# Side-chain choices in a minibinder for S-ribosylhomocysteine lyase

The target, S-ribosylhomocysteine lyase from Bacillota: MERITSFSVDHTKLDKGIYISRVDDNLTTYDIRMTVPNLQPALDPKAAHTIEHIGATLLRNGEHKDKIIYFGPMGCMTGFYLITKELDLNQVIKIVRDIYDQISKWDQEIPGAKKEECGNYTFMDLNKAKESAKEFVNSKWHHQYHYL

The starting design, a 79-residue minibinder: GEHTADVWEDINGNEMTVELELNGRTRTFSYTKTRDDDDEAAEDFLDDMRDFLEDAGDSDESEMIDHLIDMLEDLADDL

Folding the sequences together gives this model.
Amino acid sequence: MERITSFSVDHTKLDKGIYISRVDDNLTTYDIRMTVPNLQPALDPKAAHTIEHIGATLLRNGEHKDKIIYFGPMGCMTGFYLITKELDLNQVIKIVRDIYDQISKWDQEIPGAKKEECGNYTFMDLNKAKESAKEFVNSKWHHQYHYL
Amino acid sequence: GEHTADVWEDINGNEMTVELELNGRTRTFSYTKTRDDDDEAAEDFLDDMRDFLEDAGDSDESEMIDHLIDMLEDLADDL
């Protein structure tokens, strides 16, 4: 059985920050690592779901909306994947800081948190989403640039 | 060998640490903004990294080294 790319990454070397996970043609998958894997508590799943709703709304209504393909939590709840086209790591770092700062200060209703808009609309926790986003934005971020 | 730049930075741009690994050599560089007018410290930080990259790089890696220097300069402009 062939190992997938994410299993080949040494998670003991990851910190909080943004990494390039893989490149497929003109698509780049970014690893937004919000907690230190295996060393810090994972995200509360309701908080992650809330972050997904707010973050996707901000990204799809932002300056780079045409370049955003996907934004969603990792199954392990230690961060998010962001798939883009035509955005490099430095641009994504700035975008992610901006959207997570806005999430940390969110004072509106959670976008799409209604029966007709979401498969599990009560599975939300805005206060925990804001706390997680604030901790992440106020953390020192690690990035890695790799040349072969 | 692997050629990497590991960067740690804070949201306010007051601190940056860069660990460069090039051709089996590794070195760490740090910048801390201590005054409103600290262009000299930022220039020294960039110069030290540039010197390491030029010393540690092979002649056939010059294009990659130039790109890495440009990336580091772009990051430092946010400081």

All structures and binding effects here are computational predictions, not experimental measurements.

The site centres on the target strand from Trp141 to Tyr147. The binder's first strand pairs with it, His3, Ala5, Val7 and Glu9 making backbone hydrogen bonds to target Tyr147, Tyr145, His143 and Trp141, respectively. The binder's second helix covers the two tyrosines, and a nearby target helix presents Asn90, Ile93, Lys94 and Arg97. Each variant is built from and compared with the working design, the best so far.

## 1. V7S+M71I

For this binder, V7S+M71I is predicted to hinder binding severely. In the start, binder Val7 lies against target His143 and Tyr145, and Met71 reaches that tyrosine from the binder's helix. The variant cannot be placed reliably on the target. A small polar serine and a shorter, branched isoleucine may leave the ring poorly covered, but neither is tested alone. The start remains the working design.

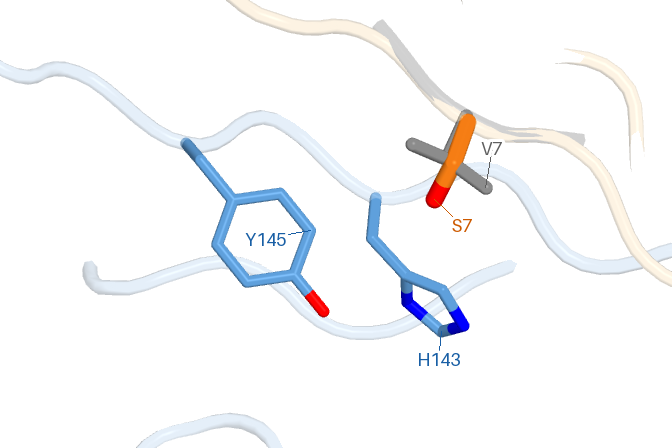
V7S near target His143 and Tyr145, with the old side chain gray, the new one orange and target residues blue. In every panel, a dashed line is a polar contact in that particular model; the text goes by what most predictions agree on, which may be fewer bonds.

## 2. D6N+L68T

The computed change in binding for D6N+L68T is a large increase. On the binder's strand, Asn6 keeps the hydrogen bonds to target His142 and Gln144 without aspartate's charge. On its helix, Thr68 touches target Tyr147 as leucine did. Binder Asn12 and Met71 gain hydrogen bonds to target Asn138 and Asn90, while binder Glu15 loses a salt bridge to target Lys140. The benefit may reflect this wider adjustment. Both mutations are carried forward.

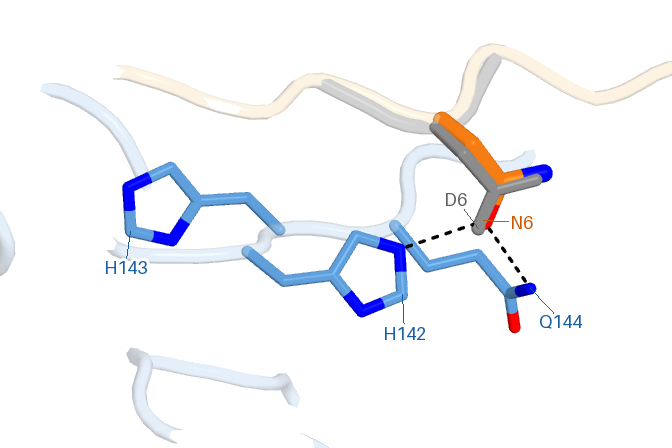
D6N beside target His142, His143 and Gln144.

## 3. H3I

The H3I variant is expected to gain affinity. Binder Ile3 keeps the backbone bond to target Tyr147 but gives up histidine's packing against Tyr147 and Leu148, while neighbouring binder Thr4 gains a hydrogen bond to target His146. Beta-branched residues such as isoleucine suit strands, so the mutation may steady this end of the pairing. It joins the working design.

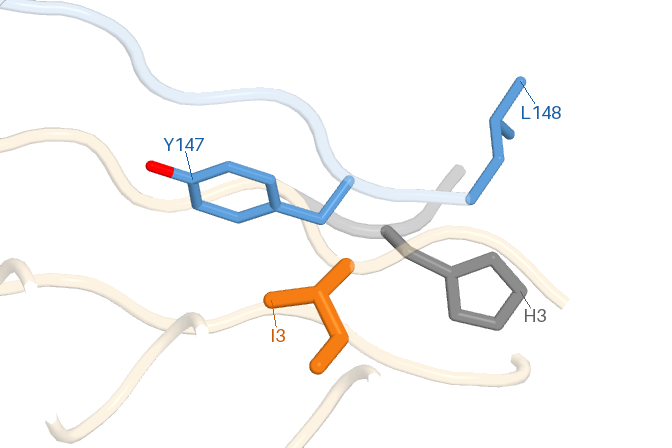
H3I beside target Tyr147 and Leu148.

## 4. D10M

D10M is predicted to hinder binding. Asp10, on the binder's strand, rests against target Lys140, and methionine reaches Ser139 as well. However, binder Glu9 stops packing against target Trp141, and binder Asn12 loses its bond to the target's Asn138 backbone. Those losses may outweigh the added contact. Asp10 stays.

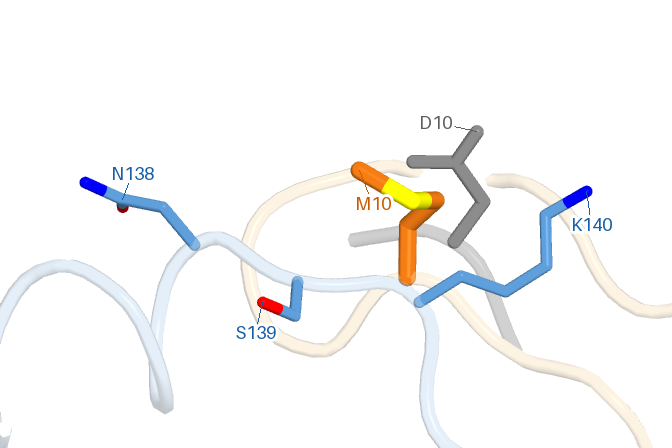
D10M with target Asn138, Ser139 and Lys140.

## 5. E2R+E9V+T68I

Modelled binding increases with E2R+E9V+T68I. Near the binder's N-terminus, Arg2 packs against target His146 where glutamate made a hydrogen bond. Binder Val9 keeps the backbone bond to target Trp141 but gives up glutamate's salt bridge to Arg97 and hydrogen bond to His143. Binder residue 68 switches from target Tyr147 to Tyr145. Valine's strand preference and isoleucine's nonpolar surface may repay the lost polar contacts, though their shares cannot be separated. All three mutations are kept.

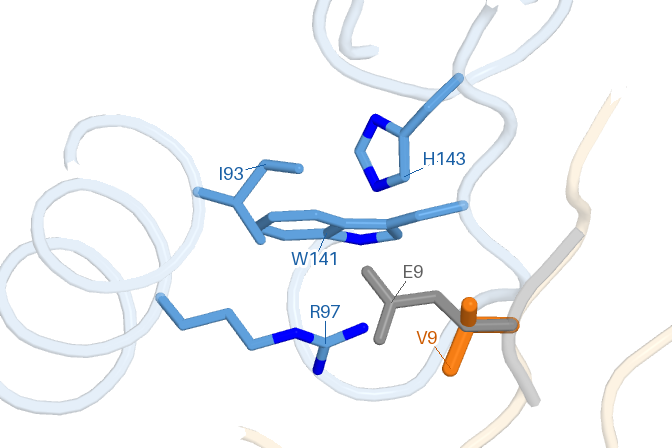
E9V among target Ile93, Arg97, Trp141 and His143.

## 6. V7H+I11K

The V7H+I11K variant is expected to lose much affinity. Binder His7 keeps the backbone bond to target His143 but packs against that residue instead of Tyr145. Further along the binder's strand, Ile11 only grazes target Arg97, whereas Lys11 brings a positive charge close to it. Repulsion and poorer tyrosine cover are both plausible costs. Neither mutation is kept.

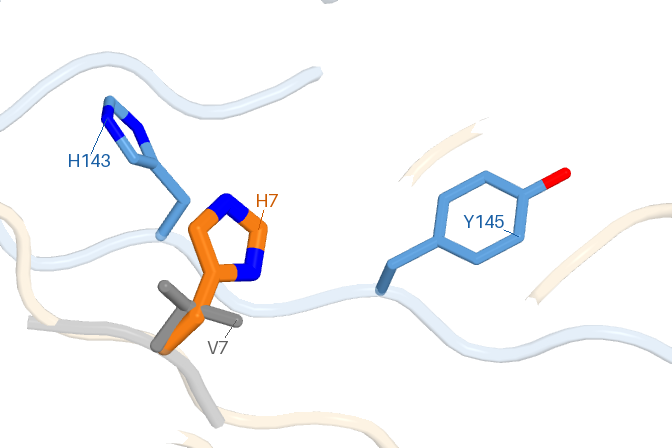
V7H beside target His143 and Tyr145.

## 7. R2L+H67I+D78A

For this binder, R2L+H67I+D78A is predicted to be roughly neutral. Binder Leu2 meets target His146 and Leu148 as arginine did. On the binder's helix, Ile67 preserves the packing against target Tyr145 and the backbone hydrogen bond to Asn90, while Ala78 loses only a marginal contact with target Lys94. These contacts seem not to require the original side chains. The working design is unchanged.

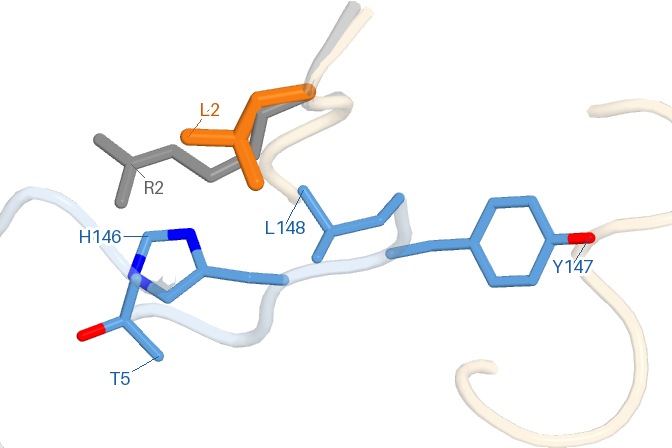
R2L with target Thr5, His146, Tyr147 and Leu148.

## 8. R2L+V7H+H67F

The computed change in binding for R2L+V7H+H67F is a large decrease. The binder's strand slips by two residues: Ile3, Ala5 and His7 now pair with target Tyr145, His143 and Trp141. Binder Leu2 trades target Leu148 for Gln144, and binder Phe67 adds packing against target Asp88 and Asn90. R2L is tolerated in variant 7, so suspicion falls on V7H, shared with variant 6, and possibly H67F. All are set aside.

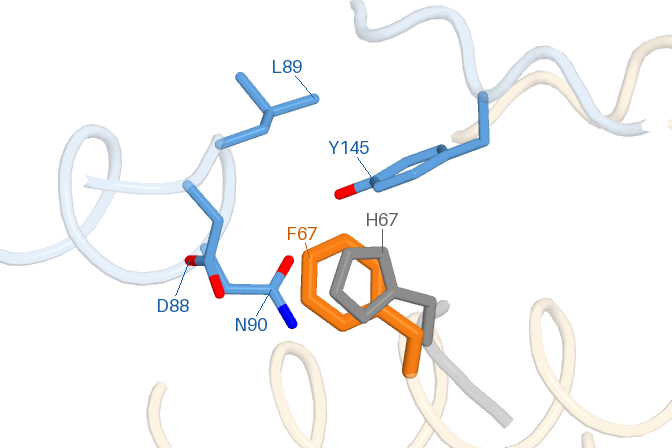
H67F with target Asp88, Leu89, Asn90 and Tyr145.

## 9. I3F+T4I+V9E

The I3F+T4I+V9E variant is predicted to lose affinity. Binder Phe3 keeps isoleucine's contacts with target Tyr147, but binder Ile4, lacking threonine's hydroxyl, loses the hydrogen bond to target His146. Binder Glu9 restores the salt bridge to target Arg97 and the bond to His143, apparently too little to offset changes near the binder's N-terminus, where Arg2 also loses its packing. The working design stands.

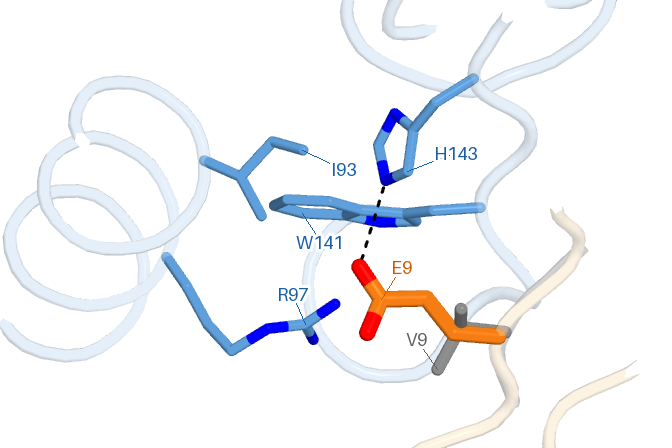
V9E among target Ile93, Arg97, Trp141 and His143.

## 10. A5Y+N6Y+W8S

A5Y+N6Y+W8S is expected to hinder binding greatly. In the working design, Ala5 pairs with target Tyr145, Asn6 bonds to target His142 and Gln144, and Trp8 lies against target Lys140 and His142. No dependable binding arrangement emerges for the variant. Two tyrosines may crowd the paired strands while serine removes a broad packing surface. None is carried forward.

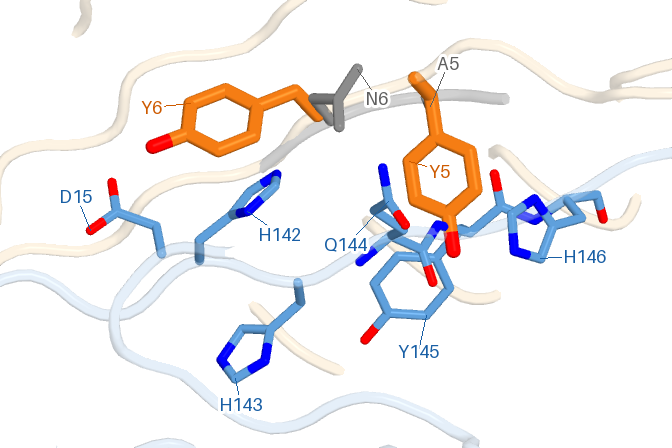
N6Y and A5Y laid onto the working design's pose, near target Asp15 and His142 through His146.

## 11. N6H+W8H+H67F

Computed binding falls sharply with N6H+W8H+H67F. The binder's placement is again uncertain, so only the old contacts offer clues. Histidines may match neither the hydrogen-bond geometry of binder Asn6 nor the surface of Trp8 around target His142. H67F also alters a helix residue facing target Tyr145, so the cause is unresolved. The working design is retained.

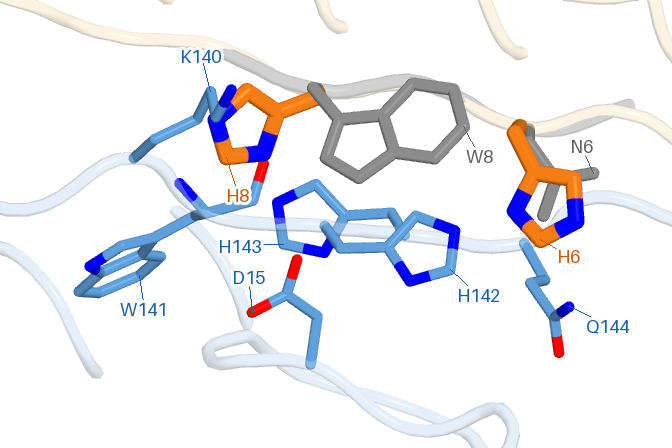
W8H and N6H laid onto the working design's pose, near target Asp15 and Lys140 through Gln144.

## 12. A5L+M64E+D70H

The A5L+M64E+D70H variant is predicted to lose affinity. On the binder's strand, Leu5 adds packing against target Tyr145 and Tyr147. On its helix, Met64 spans target Tyr145, His146 and Tyr147, whereas Glu64 reaches only Tyr147. Binder residue 70 stays peripheral, brushing target Lys94 instead of Asn90. Replacing nonpolar cover with a charge is a likely cost, and binder Asp60 and Glu61 also lose contact with target Tyr147. The mutations are dropped.

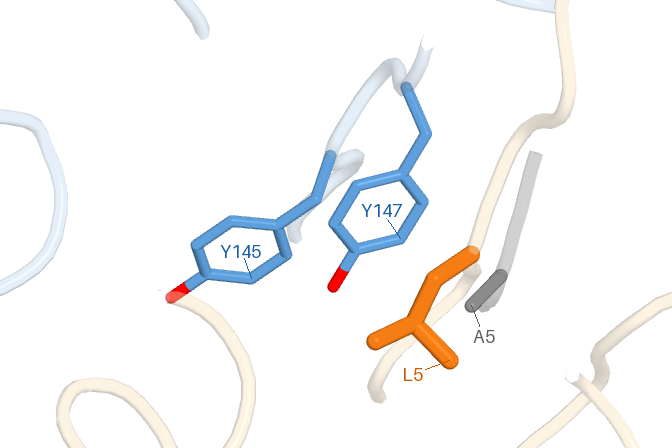
A5L beside target Tyr145 and Tyr147.

## 13. I68V+D74L

For this binder, I68V+D74L is modelled as about neutral. On the binder's helix, Val68 still meets target Tyr145, suggesting that a smaller aliphatic side chain suffices. Leu74 exchanges aspartate's contact with target Lys94 for a glancing one with Asn90. The working design keeps Ile68 and Asp74.

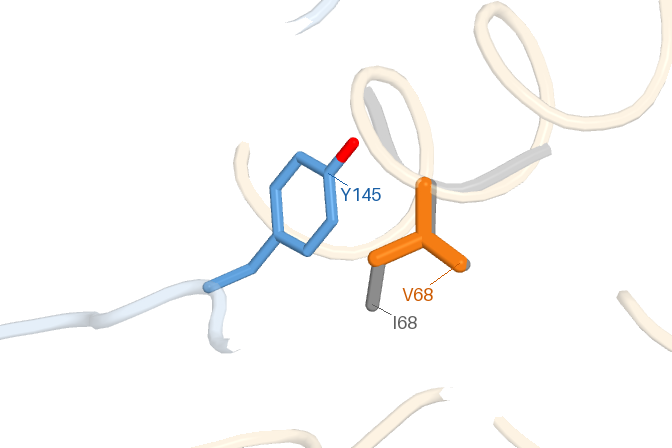
I68V beside target Tyr145.

## 14. I3H+D10Q

Computed binding shows essentially no change with I3H+D10Q. Binder His3 retains the backbone bond and packing with target Tyr147. Binder Gln10 still touches target Lys140, adding Ser139 and a hydrogen bond to the Asn138 backbone. Since isoleucine outperforms histidine in variant 3, Gln10 may be offsetting a loss, or position 3 may matter less in this background. Neither mutation is adopted.

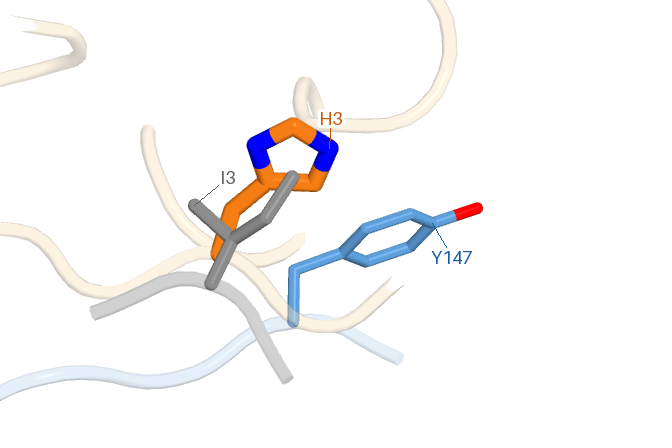
I3H beside target Tyr147.

## 15. V9W+D60Y

The V9W+D60Y variant is expected to lose affinity. Binder Trp9 keeps valine's backbone bond and adds packing against target Ile93, Arg97 and Trp141. In a binder loop, however, Tyr60 loses the packing and backbone hydrogen bond that Asp60 makes with target Tyr147, and binder Ile3 stops packing there too. Loosening that end may cost more than tryptophan supplies. The working design stays.

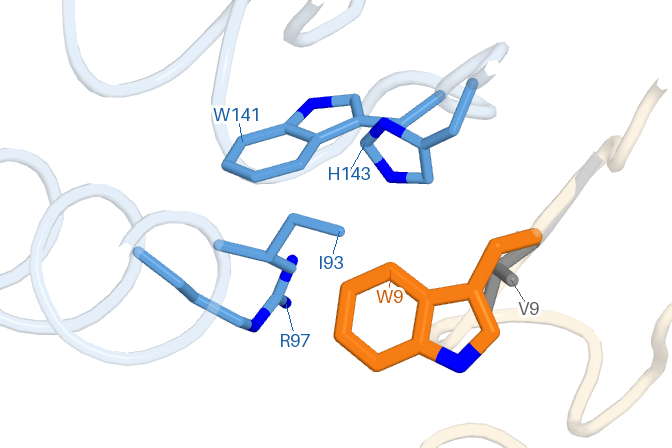
V9W among target Ile93, Arg97, Trp141 and His143.

## 16. I68W+M71L

I68W+M71L is predicted to hinder binding severely. On the binder's helix, Trp68 contacts target Tyr147 instead of Tyr145, and Leu71 keeps target Tyr145 but lacks methionine's packing against Asn90 and Ile93. Binder Ile3 also loses its backbone bond to target Tyr147, suggesting that the bulky indole disturbs the strand pairing. Neither mutation is kept.

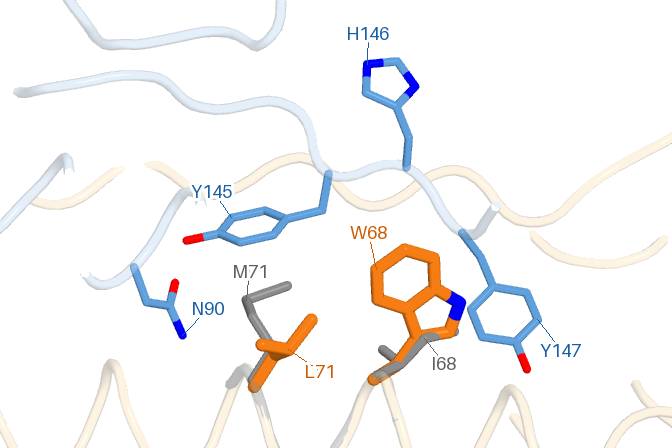
M71L and I68W near target Asn90, Tyr145, His146 and Tyr147, with the old binder laid onto the new pose.

## The final design and what the target favors

The best design overall is variant 5: GRITANVWVDINGNEMTVELELNGRTRTFSYTKTRDDDDEAAEDFLDDMRDFLEDAGDSDESEMIDHIIDMLEDLADDL

It differs from the start by E2R+H3I+D6N+E9V+L68I and is predicted to bind far better, with a confidently modelled interface.

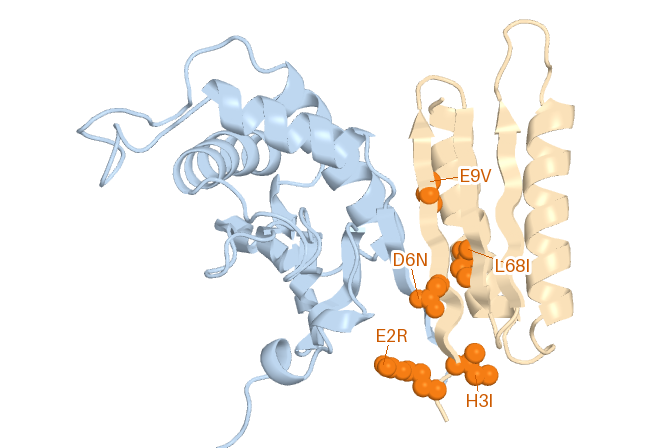
The final complex, with the target pale blue, the binder pale orange and side chains that differ from the start as orange spheres.

The predictions favor a binder strand paired in register with target Trp141 to Tyr147 through positions 3, 5, 7 and 9. Nonpolar isoleucine, alanine, valine and valine suit these positions, and a salt bridge to target Arg97 appears dispensable. On the strand's other face, they favor neutral hydrogen-bonding residues, Thr4 for target His146 and Asn6 for target His142 and Gln144, with the broad ring of Trp8 against target Lys140 and His142.

From the binder's helix, they favor flexible nonpolar cover around target Tyr145: methionines at 64 and 71 and a modest aliphatic residue at 68. Binder Asp60 holds target Tyr147 from its loop, while binder positions 2, 74 and 78 appear more forgiving.

The changes to avoid, mostly inferred from combined mutations, are polar residues at binder position 7, rings at 6, smaller residues at 8, methionine at 10, charge at 64, large aromatics at 67 or 68, and a positive charge beside target Arg97. Added contacts seem to offer little when the strand pairing or the cover over the target's tyrosines suffers.